# Substitutions in a minibinder against CheD

The starting design is a helical, 93-residue minibinder that sits against the probable chemoreceptor glutamine deamidase CheD, mainly through its third and fourth helices.

Target sequence: MSQAVNVGISDMKIVNVPNGLISYALGSCVGICIIDKAAKIAGMAHIMLPYNNNSDKSNVFKYADTGIDEMIRQMERLGGLRSRMIAKIAGGAKMFDIKGSSTIGNIGERNVAATKETLQKLKIKLFAEDVGLNYGRTITFDSVTGNLTIKSFGKDLKVI

Starting binder: SAAEDARRQVREVTRVLEFVIENKSADGADRLAAEIEDPELRANMQNVLEYLAAQESREAFQEYLEDAIYEFVDETGVLPESVADDLAARVRQ

A model of the two together, with the target as the first chain:
Amino acid sequence: MSQAVNVGISDMKIVNVPNGLISYALGSCVGICIIDKAAKIAGMAHIMLPYNNNSDKSNVFKYADTGIDEMIRQMERLGGLRSRMIAKIAGGAKMFDIKGSSTIGNIGERNVAATKETLQKLKIKLFAEDVGLNYGRTITFDSVTGNLTIKSFGKDLKVI
Amino acid sequence: SAAEDARRQVREVTRVLEFVIENKSADGADRLAAEIEDPELRANMQNVLEYLAAQESREAFQEYLEDAIYEFVDETGVLPESVADDLAARVRQ
């Protein structure tokens, strides 16, 4: 694969075949990868928080609910169809365990739950996932094959 | 008190994160992390530093550090999101 387009924190990119997408070192964030092979486009969003409860319009890609919705809408404007789209996700690790916190559930778990709920509401099929646990992930999404390659510290590469 | 413990933990982790931001490296941060009183939080911070040190590019290092900042601030339950925004902005300076 030639150089992949980087998707940073709270950002989203859509590429045409054969360009790839990469997101580095996901902790509690979730990388959401969506491909429409017939339209020859792939998207990746790198979200940090589960829900845009305060209607933050300055950056919709910070949140799973608004970030996934906007990515899908942009893919549709480029000729994508939801019925052909498949999603693969990774991330949502737990890096800090602070006892006595008032926060309900850790942010990684909440991010994964919000991502899955949003994909289901938008009728996008979730084909594969590599989520949770306690280590960081770097992910590369191949727009030709739809493979999501996951690199984690001290672990063999995983393709889902 | 629980409130005093929470404030100490926030101070301890913030000090480590700011050291890493200022030095653009996890090198030397382990001695600050060792001062974290709660053993579980100390182990969490040490694991984050180990993963940061293992990153092979500045971009990967910066992105993981930003991720850790946002997770930590959220997990405190008391710091506003703007604190994470401010720290994260400094990662890229």
């Amino acid at each position: 694969m030639s150089q992949a387009v980087n998707v940073g924190i709270s950002d989203m990119k859509i590429v045409n075949v054969p360009n790839g997408l990469i997101s580095y070192a996901l902790g509690s964030c979730v990388g959401i990868c969506i491909i429409d092979k017939a339209a020859k486009i792939a998207g990746m969003a790198h979200i940090m928080l589960p829900y845009n409860n305060n209607s933050d319009k300055s950056n919709v890609f910070k949140y799973a609910d608004t970030g996934i919705d906007e990515m899908i809408r942009q893919m549709e404007r480029l000729g994508g169809l939801r019925s052909r789209m498949i999603a693969k996700i990774a991330g949502g690790a737990k890096m800090f365990d602070i006892k006595g916190s008032s926060t309900i559930g850790n942010i990684g778990e909440r991010n994964v739950a919000a991502t899955k709920e949003t994909l289901q509401k938008l009728k996008i099929k979730l084909f594969a996932e590599d989520v949770g646990l306690n280590y960081g992930r770097t992910i590369t999404f191949d727009s030709v094959t739809g493979n999501l390659t996951i690199k984690s510290f001290g672990k063999d590469l995983k393709v889902i | 008190s629980a409130a005093e413990d929470a404030r100490r933990q926030v101070r301890e982790v913030t000090r480590v994160l700011e050291f890493v931001i200022e030095n653009k490296s996890a090198d030397g941060a382990d001695r600050l992390a060792a001062e974290i009183e709660d053993p579980e939080l100390r182990a969490n911070m040490q694991n984050v530093l180990e993963y940061l040190a293992a990153q092979e590019s500045r971009e990967a290092f910066q992105e993981y550090l930003e991720d850790a900042i946002y997770e930590f601030v959220d997990e405190t339950g008391v710091l506003p999101e703007s604190v994470a925004d401010d720290l994260a902005a400094r990662v890229r300076q």

On binder helix 4, D67 hydrogen-bonds to the backbone of target G27, S28 and C29, and E71 to that of target M95 and F96. Helix 3 lies against target F96 and F153, while helix 5 forms salt bridges with target K62. Residues not labelled as the target's belong to the binder.

All structures and binding outcomes here are computer predictions, not measurements.

## 1. E63T and E75A

Q: What is the predicted effect of E63T with E75A on complex formation?

A: Complex formation is predicted to be favoured, and this variant becomes the running best. On helix 4, T63 gives up a hydrogen bond to target N6, and A75 one to target I107. Meanwhile, N44 and V48 gain packing against target M95, and V13 against target F96. That packing may outweigh the lost bonds, though neither substitution can be credited alone.

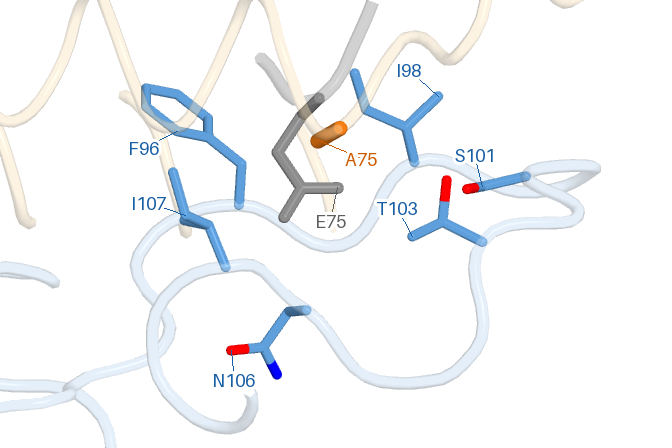
E75A near target I98, S101 and I107, with the old side chain gray, the new one orange and target residues blue. These views use one predicted model apiece and draw its polar contacts as dashes; a bond that most other predictions lack is treated as absent in the text.

## 2. E66I

Q: Would swapping the running best for the E66I variant improve our hit?

A: Yes, a predicted improvement, and E66I is carried forward. This helix 4 position touches target I9 both before and after. Isoleucine probably suits that nonpolar neighbour better than a charged glutamate does.

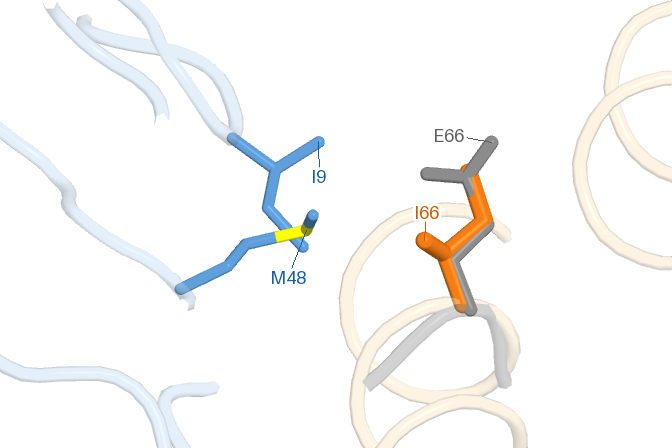
E66I beside target I9 and M48.

## 3. Y51E and A75W

Q: I only have budget for variants predicted to improve binding. Does Y51E with A75W qualify?

A: It doesn't; predicted binding falls sharply. Y51 on helix 3 ordinarily rests against target A25, G136 and F153, and the A75 backbone bonds to target S101. The variant cannot be placed reliably, so lost aromatic packing and crowding by tryptophan are only possibilities.

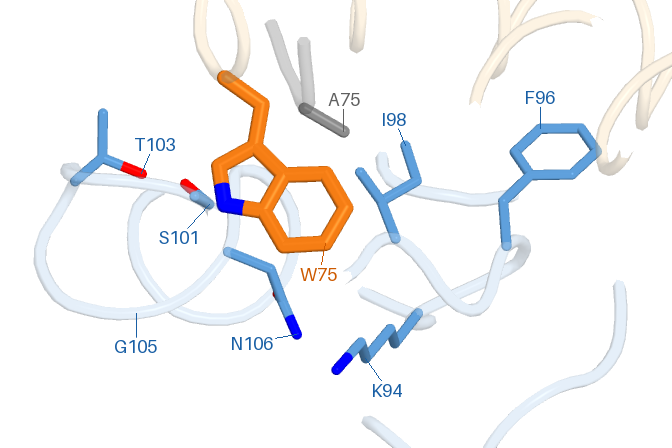
A75W near target F96, I98 and S101.

## 4. E71A

Q: How is E71A predicted to affect complex formation?

A: Complex formation is predicted to be strongly disfavoured. E71 bonds to the backbone of target M95 and F96, whereas alanine merely touches target F96 and I98. The binder shifts, and N44 loses its bond to target D97. The glutamate appears to anchor this loop by accepting hydrogen bonds from backbone amides.

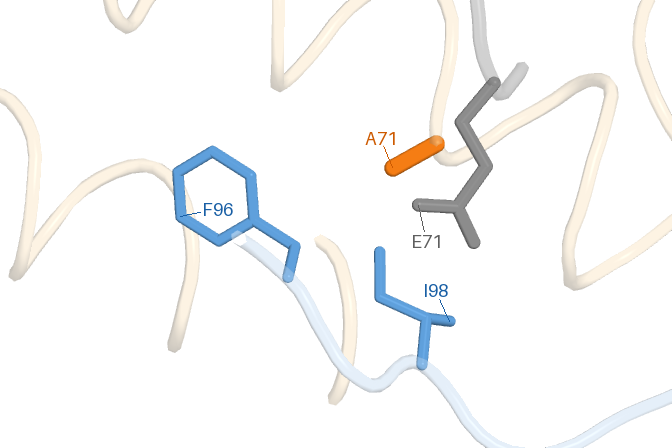
E71A beside target F96 and I98.

## 5. V13I and D67Y

Q: Would V13I with D67Y improve on the running best?

A: No, a large predicted setback. On helix 1, I13 keeps valine's contact with target F96. Y67 lies against target I9, G27, C29 and M48 but lacks aspartate's hydrogen bonds to the target G27–C29 backbone, plausibly the costlier change.

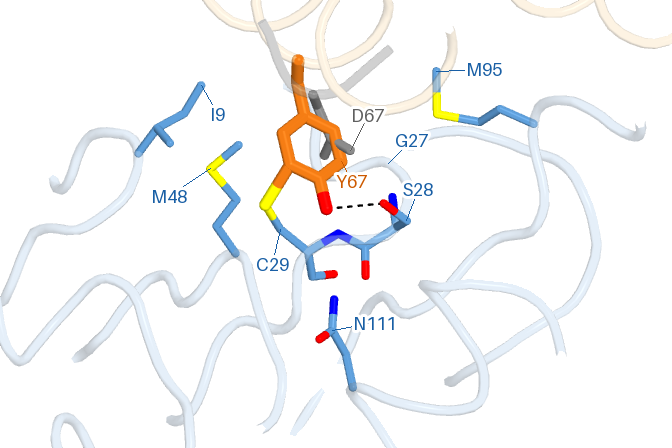
D67Y among target I9, G27, S28, C29 and M48.

## 6. A54S and D67M

Q: My budget covers only gains in predicted binding. Does A54S with D67M qualify?

A: It doesn't; modelled binding drops steeply. S54 on helix 3 makes fuller contact with target F153. M67 still fits against target G27, S28 and C29, but without hydrogen bonds, suggesting that filling this space cannot replace polar pairing.

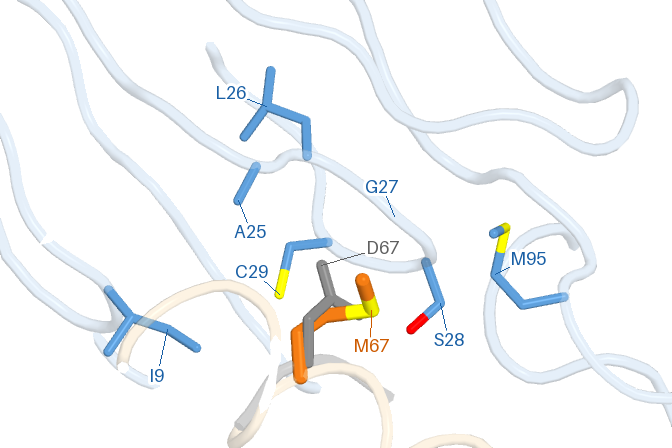
D67M beside target G27, S28 and C29.

## 7. N44L and I66T

Q: What should N44L with I66T do to complex formation?

A: It is predicted to be strongly disfavoured, and no dependable bound arrangement emerges. Leucine's side chain cannot reproduce the bond from N44, on helix 3, to the target D97 backbone. Threonine offers target I9 less nonpolar surface than I66 does. Either could contribute.

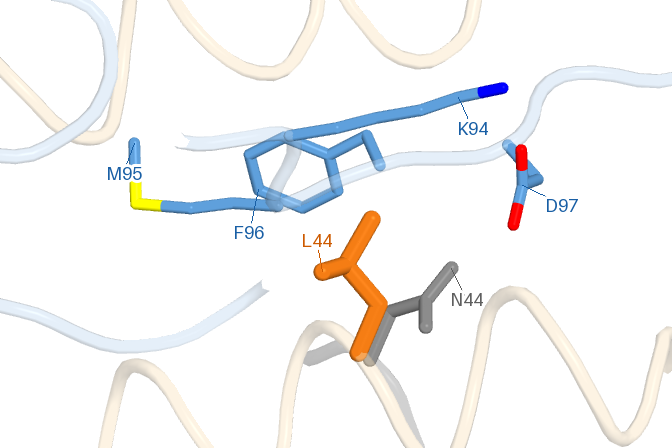
N44L near target M95, F96 and D97.

## 8. M45Y and Y70F

Q: Would adopting M45Y with Y70F improve our hit?

A: No, a major setback is predicted. Y45 on helix 3 keeps methionine's contact with target F96, while F70 on helix 4 keeps target M48 and adds target L49 and K62. N44 loses its bond to target D97, but the contacts do not clearly explain so large a drop.

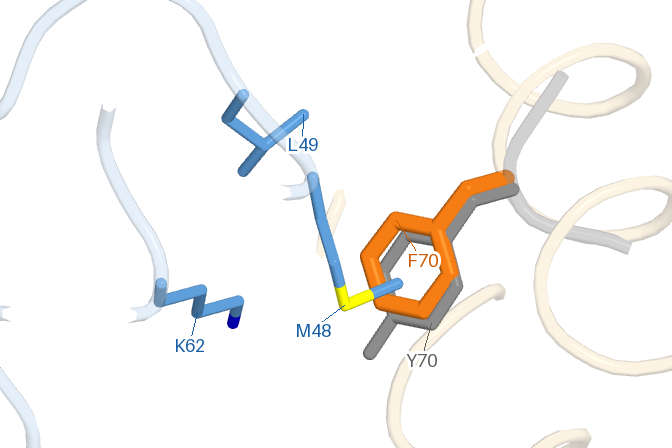
Y70F beside target M48, L49 and K62.

## 9. L41F and D67G

Q: I can fund only variants expected to bind better. Does L41F with D67G qualify?

A: It doesn't; predicted binding goes down. On helix 3, F41 extends leucine's contact with target I98 to target F96 and D97, while N44 loses its bond to target D97. Glycine removes the D67 carboxylate and its hydrogen bonds and may also loosen helix 4.

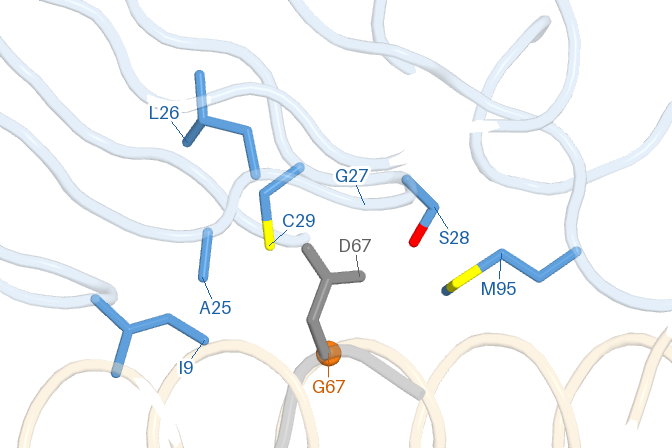
D67G near target G27, S28 and C29.

## 10. E71A and R92F

Q: What outcome is predicted for complex formation with E71A and R92F?

A: It is predicted to be heavily disfavoured. A71 loses the bonds to target M95 and F96, and the binder shifts. On helix 5, F92 settles against target I9 and M48, where arginine only grazed the former. This apparently cannot rescue E71A, which is damaging alone.

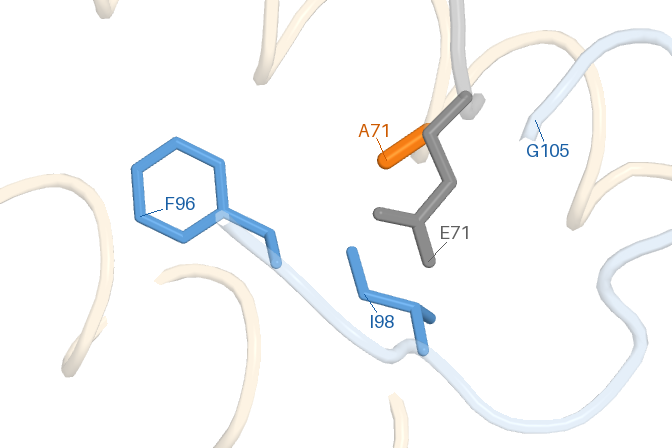
E71A near target F96, I98 and G105.

## 11. Q55K and E59D

Q: Would trading the running best for Q55K with E59D be an improvement?

A: No, a large computed setback. Q55, in a loop, only brushes target A25, while E59 on helix 4 hydrogen-bonds to target N6. Neither replacement holds a lasting contact, and the binder shifts. Aspartate may be too short to reach, although the lysine's effect cannot be separated.

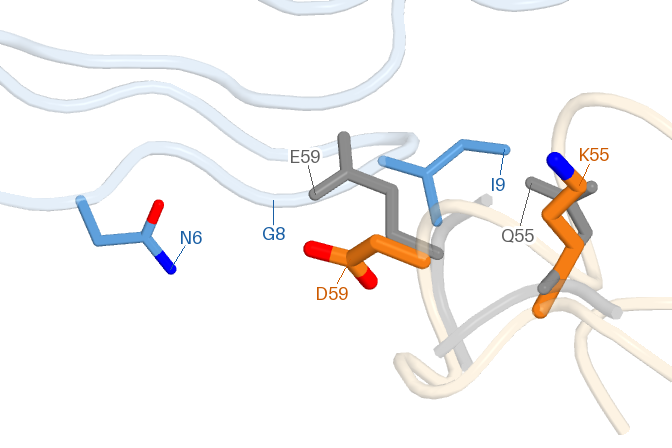
E59D and Q55K with target N6, G8 and I9.

## 12. T63S and E71S

Q: Only better predicted binding earns a place in my budget. Does T63S with E71S qualify?

A: It doesn't; expected binding is far weaker. S63 trades packing against target I9 and A25 for backbone bonds to target A25 and G27. S71 touches only target I98, and the binder moves. Serine is polar but probably too short to replace glutamate at target M95 and F96.

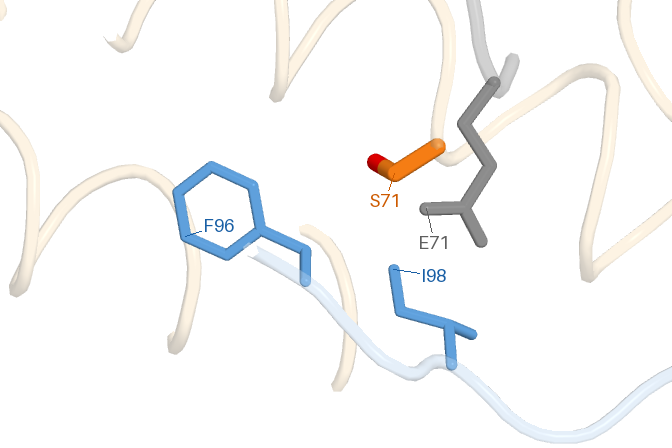
E71S beside target F96 and I98.

## 13. A6V and T76S

Q: How should A6V with T76S affect complex formation?

A: It is predicted to be favoured, and both substitutions join the running best. A6 on helix 1 and T76 on helix 4 scarcely reach CheD. Now V6 rests on target G100, the S76 backbone bonds to target S101, and Q9 gains packing against target I98 and K99. Together they seem to fit this loop more closely.

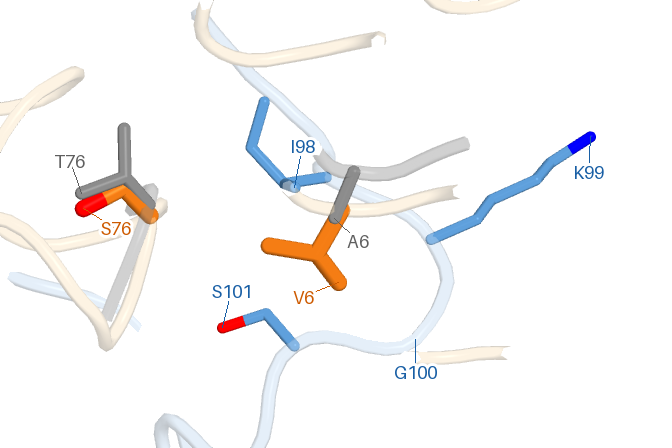
A6V and T76S with target I98, K99, G100 and S101.

## 14. M45I and A68L

Q: Would switching to M45I with A68L improve our hit?

A: No, a predicted setback. I45 still touches target F96, and L68 on helix 4 adds that residue to alanine's contact with target M95. However, N44 loses its packing against both, and L41 loses target I98. The new side chains may displace useful neighbours.

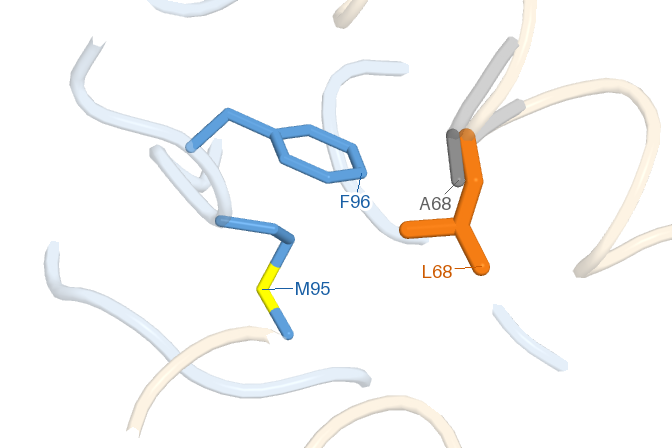
A68L beside target M95 and F96.

## 15. L41F

Q: With money only for predicted binding gains, does L41F qualify?

A: It doesn't; computed binding falls a long way. F41 touches target I98 as leucine does, but Q9's packing and E40's salt bridge with target K99 disappear. The larger ring may disturb the fit along this loop.

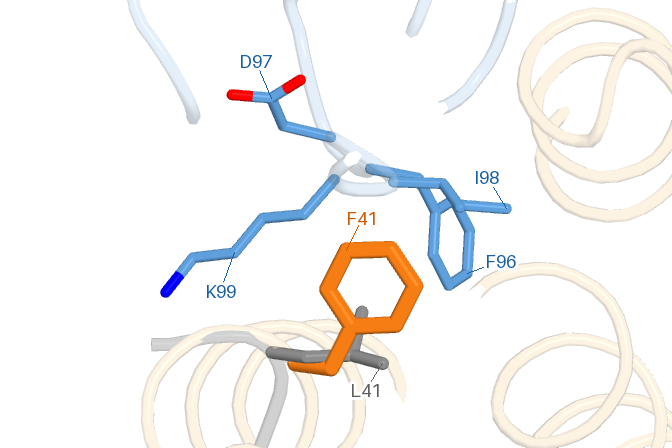
L41F near target F96, D97, I98 and K99.

## 16. E71F and D85A

Q: What is the forecast for complex formation with E71F and D85A?

A: It is predicted to be strongly disfavoured, with no trustworthy placement of the binder. Phenylalanine cannot supply E71's hydrogen bonds, and alanine on helix 5 cannot form D85's salt bridge with target K62. Earlier variants cast suspicion on E71F, but both may matter.

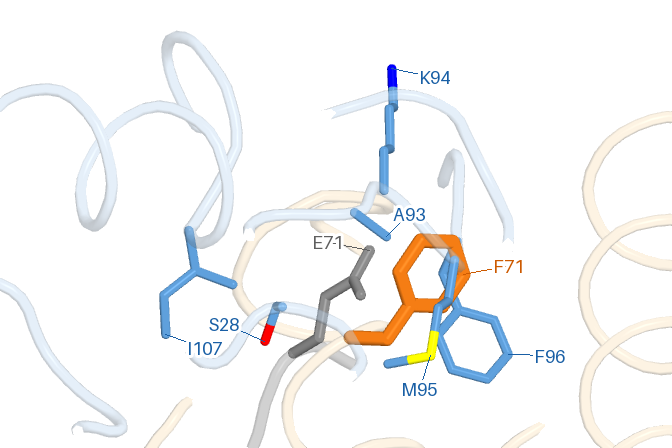
E71F among target S28, M95, F96 and I107.

## 17. N44G and D74R

Q: Would replacing the running best with the N44G and D74R variant help?

A: No, a severe setback is predicted. G44 loses the bond to target D97 and most of asparagine's packing. On helix 4, R74 bonds to the target M48 backbone but forfeits the salt bridge with target R110 and brings positive charge near target K62. Both substitutions plausibly hurt.

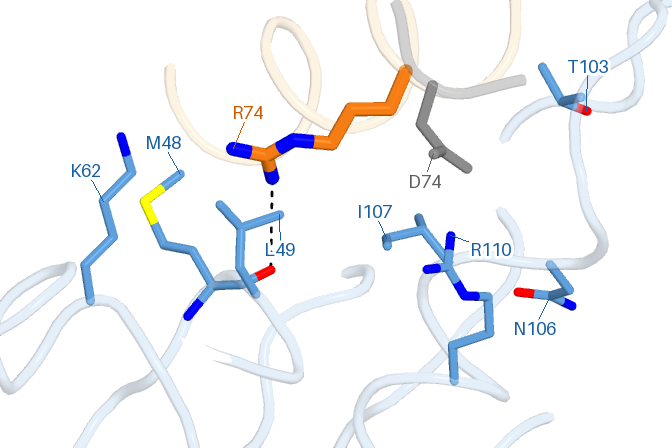
D74R among target M48, K62, I107 and R110.

## 18. Y51Q and D74K

Q: My budget requires stronger predicted binding. Does Y51Q with D74K qualify?

A: It doesn't; modelled binding goes down. Q51 keeps target F153 and bonds to the backbone of target N134 and G136, but loses target A25. K74 keeps target I107 without the salt bridge to target R110. The new bonds apparently fail to offset these losses.

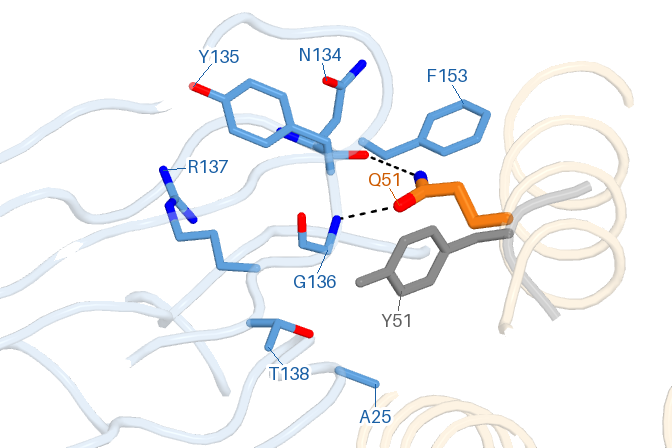
Y51Q near target A25, N134, G136 and F153.

## The overall best and what CheD wants

Variant 13 is the overall best. It carries A6V, E63T, E66I, E75A and T76S and is predicted to bind far better than the start.

Final binder: SAAEDVRRQVREVTRVLEFVIENKSADGADRLAAEIEDPELRANMQNVLEYLAAQESREAFQTYLIDAIYEFVDASGVLPESVADDLAARVRQ

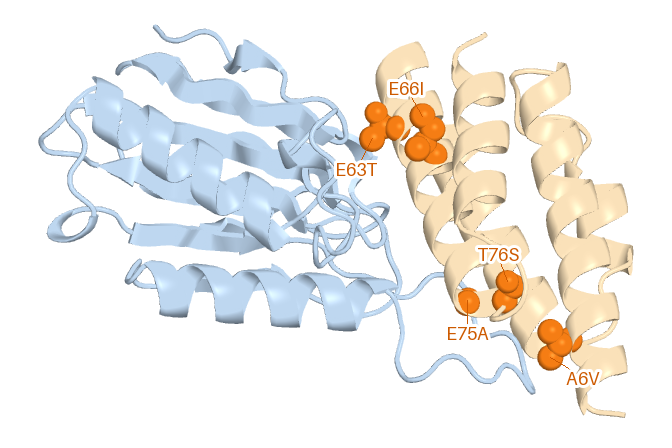
The final complex, with the target pale blue, the binder pale orange and side chains that differ from the start as orange spheres.

The predictions favour carboxylates on helix 4 that meet the target's backbone: D67 at target G27–C29 and E71 at target M95 and F96. The evidence is cleanest for E71, which is also substituted alone.

Around these anchors, they favour nonpolar I66 against target I9 and leucine over phenylalanine at position 41. Compact T63 with A75, and V6 with S76, help as pairs. Paired substitutions also support, less directly, keeping the N44 amide, aromatic Y51, the reach of E59, and acidic D74 and D85 facing target R110 and K62, respectively.

The predictions argue against trading the anchoring hydrogen bonds for hydrophobic contact, adding bulk at positions 41, 45, 68 or 75 beside the target's M95–S101 loop, and placing positive charge at position 74.